# Substitutions in a nanobody designed against a tetratricopeptide repeat protein

The target was a tetratricopeptide repeat protein from the Bacteroidota/Chlorobiota group.

Target sequence: MQNTRLEQLKQYLLNEPDDSFLKYAIATEYIKLDQLDEALNYFTELVTTDENYVGTYYHLGKLYEKLSKKDDAEATYKKGLMIARKAGKMHAAAELQQALNSVLGLDYEDD

Starting nanobody (VHH), numbered sequentially along the chain: QVQLVESGGGLVQAGDSLRLSCAASGLTFSNALSGWFRQAPGREREFVASISDDGSTSYGTDSVKGRFAISRDNAKNTMYLQMNSLKPEDTAVYYCAAITLDPGSIPDLYWGQGTQVTVSS

Co-folded model of the target and the binder:
Amino acid sequence: MQNTRLEQLKQYLLNEPDDSFLKYAIATEYIKLDQLDEALNYFTELVTTDENYVGTYYHLGKLYEKLSKKDDAEATYKKGLMIARKAGKMHAAAELQQALNSVLGLDYEDD
Amino acid sequence: QVQLVESGGGLVQAGDSLRLSCAASGLTFSNALSGWFRQAPGREREFVASISDDGSTSYGTDSVKGRFAISRDNAKNTMYLQMNSLKPEDTAVYYCAAITLDPGSIPDLYWGQGTQVTVSS
């Protein structure tokens, strides 16, 4: 199934190649389409250009888990957690801590 | 649940100004990436403008640059599009769109229902 929304977003990005909204939107469409390597490319760029976008670290970590790259997921969650705490974003920090605990196997009896 | 609701559309004359509003619930614009798109009859949806969580703005085409201004009022959780010097070519349904930066949320692009802007010559 062709995703015309994704194709449209990519056309917009050609005109505004540095727009973080468009990059983030494209990455989320790739996640929905289960095209994980493409989503990974956009999210890895976003963590370098927009390092304070806390949600990026969560999604990138989840992508690494799906790709069986647990060490990369752990490192990504740790960095996101540090950024979220520094910014005072405590709800985001709690979400990232929970994801980190899960990757490390520190969850209780319920996985 | 995220809801985005546009308002402020209508019928105006060429050269007029109009201000569109997008009110959000279930999402906070100060912790989101958001923007405006438009779709004219028989045409593809077009990117108009975006605003980051830190207030940085971007515009899609030279034809809207300098005439349109995106802004946000964090206290009202409302995003705006000020449209000046309107032309018949600006006639379209205008949509607000947003992506939350909160981790744990579904990574999705949320859309409003659209508001019609009609510019008569």

All structures and changes in binding described here were predicted by computation, not measured.

## P107G + D108N

The CDR3 mutant P107G + D108N had lower predicted affinity than the starting design, which remained the parent sequence. Binder P107 had rested against target H59, and binder D108 had formed a salt bridge with target K32. The glycine instead made a backbone hydrogen bond to K32, which the asparagine only grazed. Losing the charge pair or the rigidity of proline could each have been responsible.

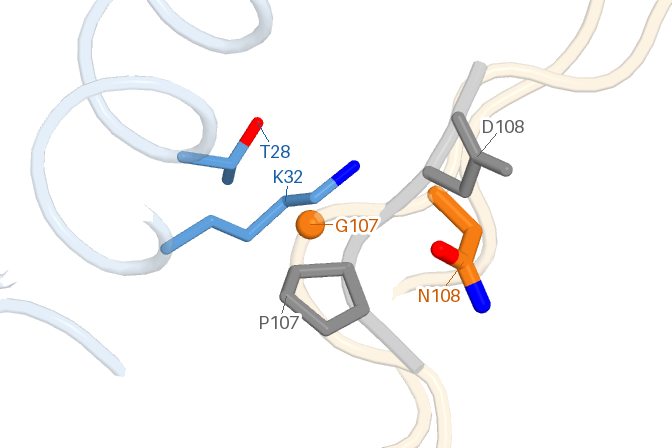
P107G + D108N near target T28 and K32, with the old binder laid onto the new pose (old side chains gray, new ones orange, target residues blue). Here and below, any dashes link polar atoms that lie close in one sampled model; the text follows the consensus of the predictions, so the two can differ.

## D53I

D53I, in CDR2, was predicted to be beneficial and was carried forward. Both the aspartate and the isoleucine lay against target Y53. With the partner unchanged, the likely explanation was that a nonpolar side chain suited the aromatic ring better than a carboxylate, which is costly to shield from water.

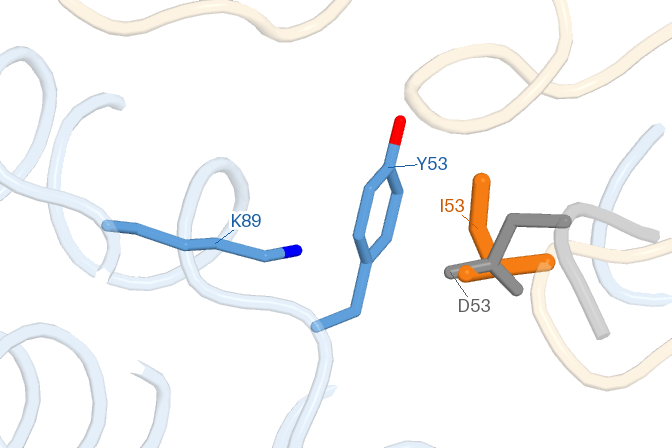
D53I with target Y53 and K89.

## D108E

Predicted affinity was higher with D108E, and this CDR3 substitution joined D53I in the parent sequence. The salt bridge to target K32 was present before and after. Glutamate is one methylene longer than aspartate and may have reached the lysine with less strain, although the contacts alone did not distinguish the two.

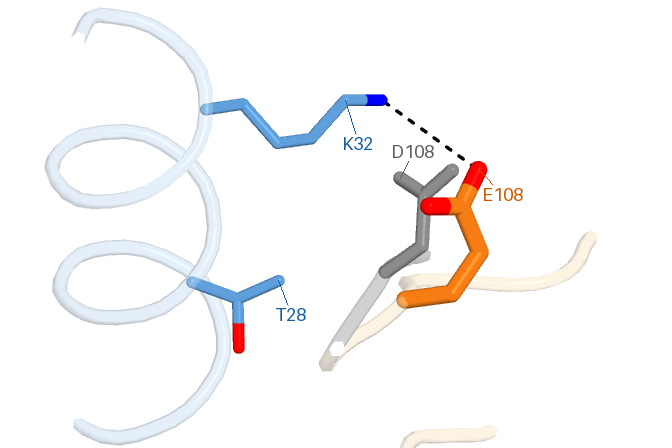
D108E with target T28 and K32.

## L101K + E108D

The mutant L101K + E108D was a far poorer predicted binder and was discarded. Binder L101, in CDR3, had nestled among target Y24, F43, Y53, G55 and H59, with backbone hydrogen bonds to Y53 and H59. The mutant could not be placed reliably on the target. A charged lysine probably fitted this largely aromatic site badly, but E108D also undid the preceding gain at target K32, and the two effects were not separated.

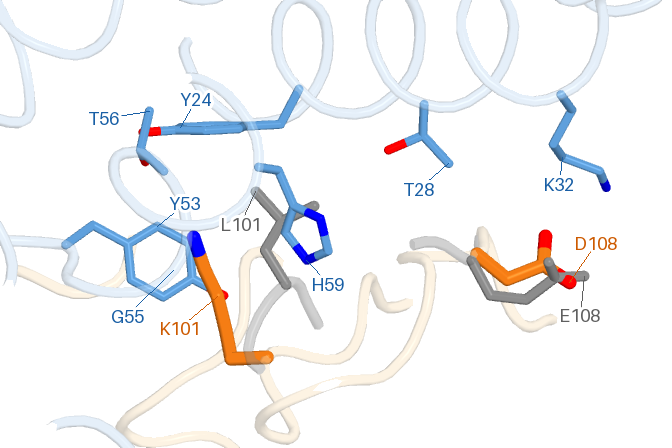
L101K + E108D laid onto the earlier design's pose, with target Y24, T28, K32, Y53, G55, T56 and H59.

## L101R

L101R was predicted to be strongly deleterious, so leucine was retained. Again no dependable binding mode emerged, this time with binder E108 intact. Replacing the leucine that sat among target Y24, F43, Y53 and H59 was therefore enough to disrupt the model. Arginine can stack on aromatic rings, but its length and charge were apparently not accommodated here.

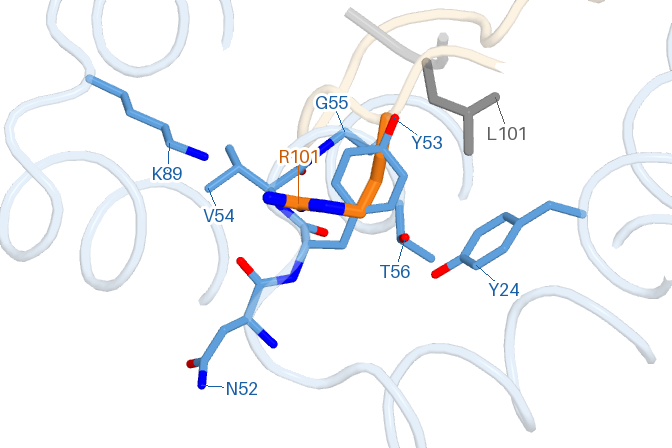
L101R laid onto the earlier design's pose, with target Y24, N52, Y53, V54, G55, T56 and K89.

## I53W

I53W was predicted to be about neutral, and the parent sequence kept isoleucine. The tryptophan preserved the contact with target Y53 and extended to target N52 and D50, hydrogen bonding to the latter. However, binder D54 now lay near the like charge of D50. Binder L33 and L109 also lost their contacts with target S20 and F21, respectively, and binder L101 lost its backbone hydrogen bond to target Y53. These gains and losses may have cancelled.

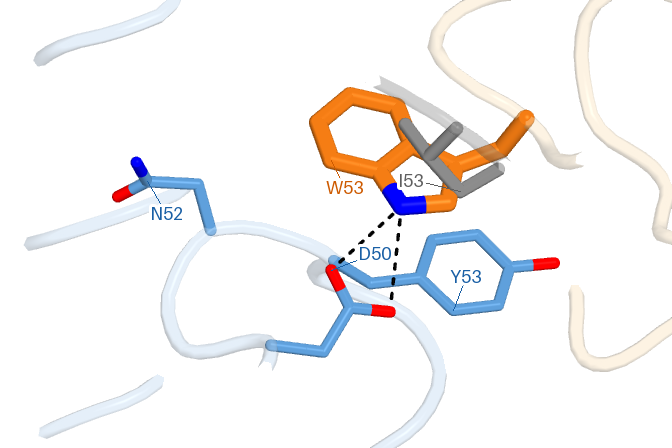
I53W with target D50, N52 and Y53.

## S58N

The CDR2 substitution S58N left predicted affinity essentially unchanged and was not adopted. The serine had hydrogen bonded to target E16 and D19, whereas the asparagine bonded only to D19. Either small polar side chain seemed adequate beside this acidic loop.

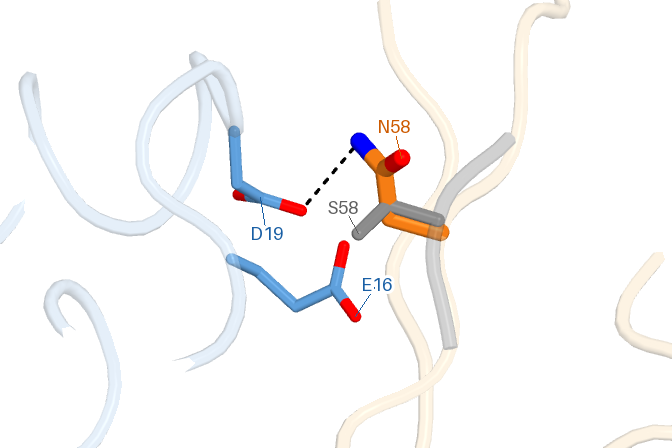
S58N with target E16 and D19.

## S50Y + P103I

Predicted affinity was much lower for S50Y + P103I, and neither substitution was kept. In CDR2, the tyrosine lay against target S20 and F21 but lacked the serine's hydrogen bond to target D19. In CDR3, the isoleucine retained the proline's contacts with target Y58, A92 and E95, but not G55. Also lost were the hydrogen bond from binder S58 to target D19, the salt bridge from binder K65 to target E16, and the contact of binder L33 with target S20. The bulky tyrosine may have pushed the acidic loop away, though neither substitution was tested alone.

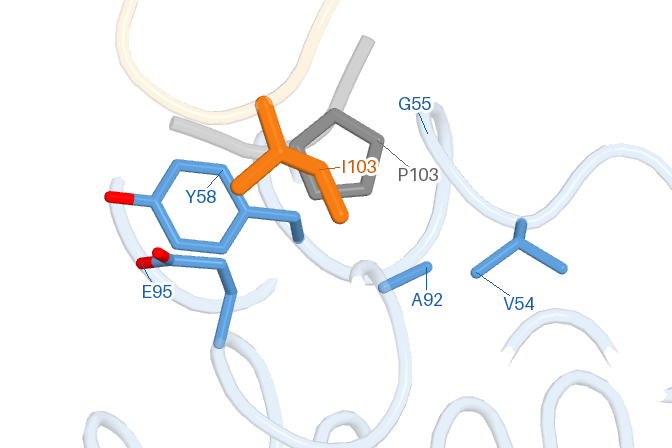
P103I with target V54, G55, Y58, A92 and E95.

## I99Y

I99Y, in CDR3, gave a much poorer predicted binder and was set aside. The isoleucine had fitted against target F21, Y24 and A25 along one helix. The tyrosine kept Y24 and hydrogen bonded to target T28, but left F21 and A25, and the salt bridge between binder K65 and target E16 disappeared. The new polar bond apparently could not replace the close fit of a compact hydrophobic residue.

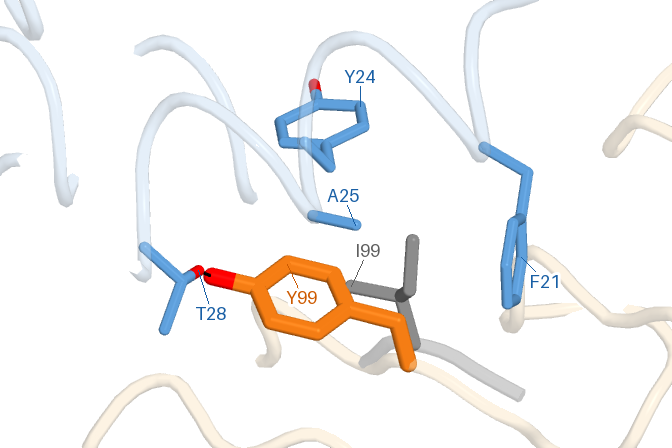
I99Y with target F21, Y24, A25 and T28.

## I53W + A98H

The mutant I53W + A98H had higher predicted affinity and became the parent sequence. As before, the tryptophan spread from target Y53 to N52 and D50, with a hydrogen bond to D50. Binder A98, in CDR3, had only brushed target F21, and the histidine made no consistent contact with the target.

Elsewhere, binder F47 gained contact with target D19, binder P103 reached target V54, and binder S105 hydrogen bonded to target H59. Binder N31 and L101 lost backbone hydrogen bonds to target Y53, and binder L33 parted from target S20. Because I53W alone had been neutral, the gain seemed to require A98H, by itself or together with the tryptophan. The histidine may have acted indirectly, by adjusting how CDR3 sat.

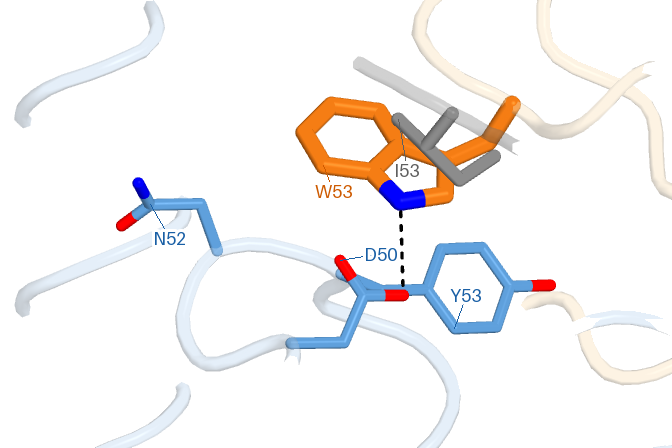
I53W with target D50, N52 and Y53.

## Y59F

Y59F made no appreciable difference to predicted affinity, and tyrosine was retained. Both rings at this CDR2 position had only marginal contact with target E16, suggesting that the hydroxyl group contributed little to the interface.

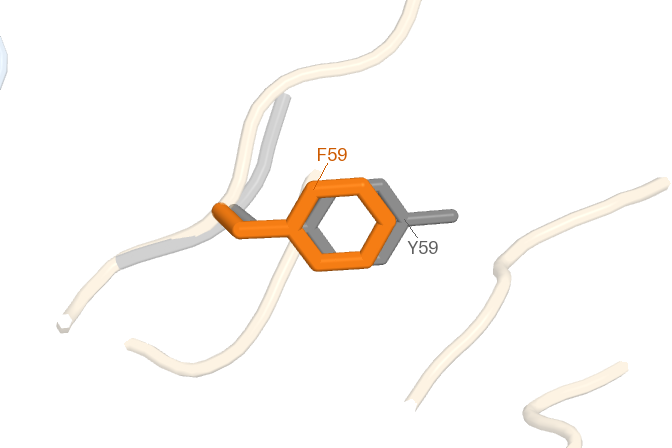
Y59F, with no target residue close enough to be drawn.

## S105D

The CDR3 substitution S105D was predicted to be roughly neutral and was not carried forward. The aspartate gave up the serine's hydrogen bond to target H59 and scarcely met that residue. Meanwhile, binder D102 and the backbone of binder L101 gained hydrogen bonds to target Y53, which may have compensated.

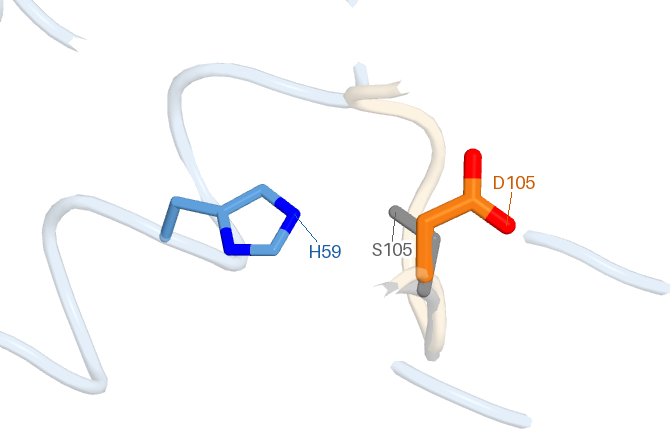
S105D with target H59.

## P103G

With P103G, predicted affinity was far lower, and the proline stayed. Its ring had been seated among target V54, G55, Y58, A92, E95 and L96, whereas glycine made only glancing contact with target Y58, H59 and E95. The rest of CDR3 changed too: L101 exchanged target F43 for G55, S105 lost its hydrogen bond to target H59, and P107 left target I31. Contacts regained by binder N31 and L33 did not make up the difference. Glycine probably both emptied the site and loosened the loop.

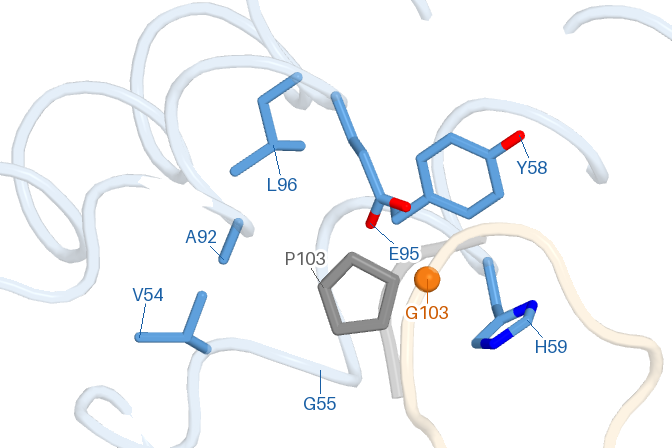
P103G with target V54, G55, Y58, H59, A92, E95 and L96.

## L109Y

L109Y was predicted to be highly deleterious and was rejected. This CDR3 leucine had lain loosely beside target R5, L9, A25, T28 and E29, and the tyrosine pressed more closely on R5, T28 and E29. The contacts did not explain the loss, although the larger ring may have been hard to accommodate at the base of the loop.

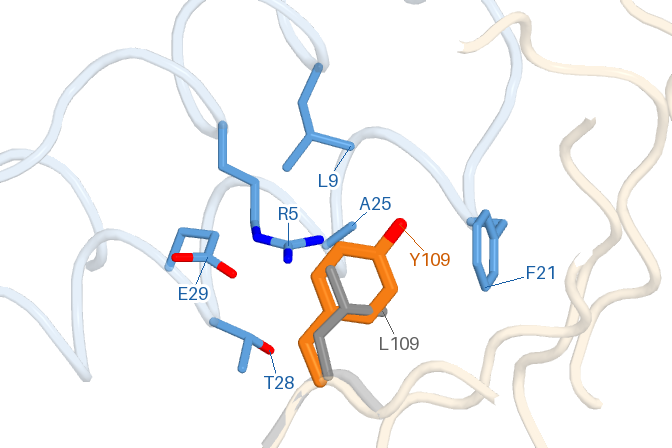
L109Y with target R5, L9, F21, A25, T28 and E29.

## L101F + L109K

Combining L101F + L109K produced a far poorer predicted binder, leaving the parent sequence unchanged. No credible complex was obtained. Phenylalanine may have been too bulky for the leucine's site among target Y24, F43, Y53 and H59, while lysine would have put a positive charge near target R5 and L9. Either substitution, or both, could have caused the loss.

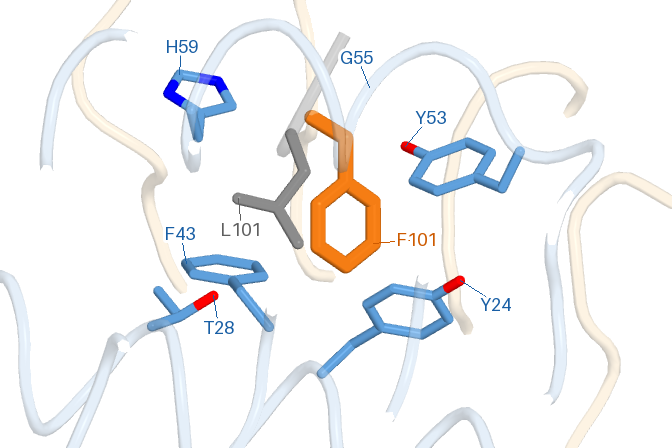
L101F laid onto the earlier design's pose, with target Y24, T28, F43, Y53, G55 and H59.

## L33R

The CDR1 mutant L33R had much lower predicted affinity and was dropped. The leucine had leaned on target Y24 and Y53, and with arginine the binder's position became uncertain. Those same tyrosines flanked binder L101, so the result again suggested that this aromatic patch disfavored long, positively charged side chains.

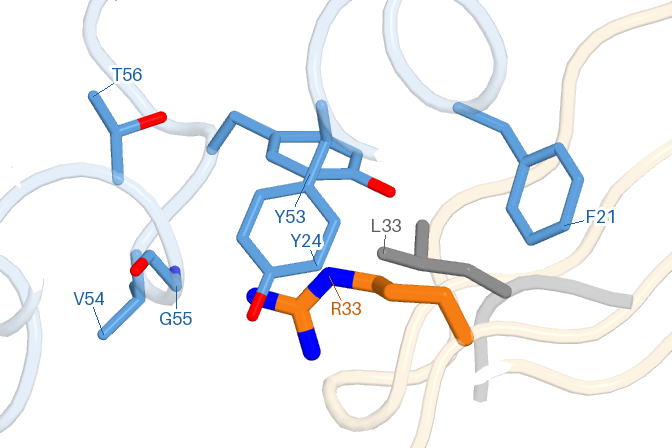
L33R with target F21, Y24, Y53, V54, G55 and T56.

## G35F

G35F, also in CDR1, was predicted to be severely deleterious and was not retained. The glycine had been just within reach of target F21, and the mutant gave no trustworthy arrangement of the two proteins. Since F21 was already surrounded by binder F37, S50 and I99, there was probably no room for another ring.

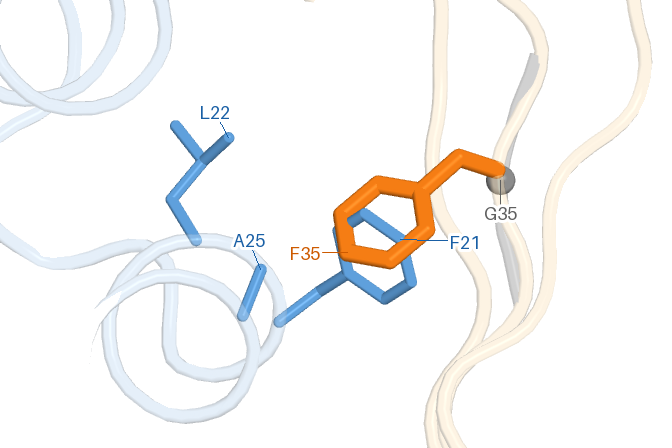
G35F laid onto the earlier design's pose, with target F21, L22 and A25.

## D53W + A98H + D108E

The best design overall carried D53W + A98H + D108E, with position 53 having passed through isoleucine. It was a far better predicted binder than the starting nanobody, and its interface was modelled with confidence.

Final sequence: QVQLVESGGGLVQAGDSLRLSCAASGLTFSNALSGWFRQAPGREREFVASISWDGSTSYGTDSVKGRFAISRDNAKNTMYLQMNSLKPEDTAVYYCAHITLDPGSIPELYWGQGTQVTVSS

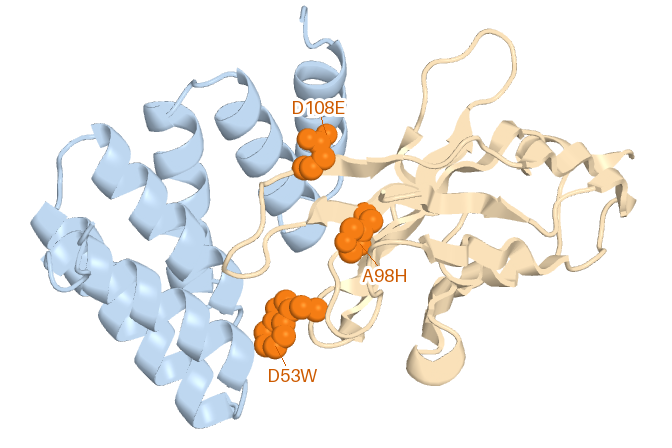
The whole final complex, with the target pale blue, the binder pale orange and the side chains of D53W + A98H + D108E as orange spheres.

The predictions favored a binder that covered the target's aromatic surface with compact nonpolar side chains: L33 on target Y24 and Y53, I99 on target F21, Y24 and A25, L101 among target Y24, F43, Y53 and H59, and P103 between target Y58 and the helix bearing A92 and E95. Framework residues F37, F47 and W111 extended this surface toward target Y12, L22 and R5, but were never varied.

Around this core, the models preferred isoleucine to aspartate at binder position 53, or tryptophan when accompanied by H98, and glutamate at position 108 opposite target K32. Small polar residues at binder positions 50 and 58 suited target D19, while binder K65 paired with target E16. Positions 58, 59 and 105 tolerated the modest changes tried. The predictions argued against positive charge at binder positions 33 and 101, large aromatic rings at 35, 99 and 109, and glycine at 103. Tyrosine at 50 and loss of the charge at 108 were also suspect, although each was seen only in a double mutant.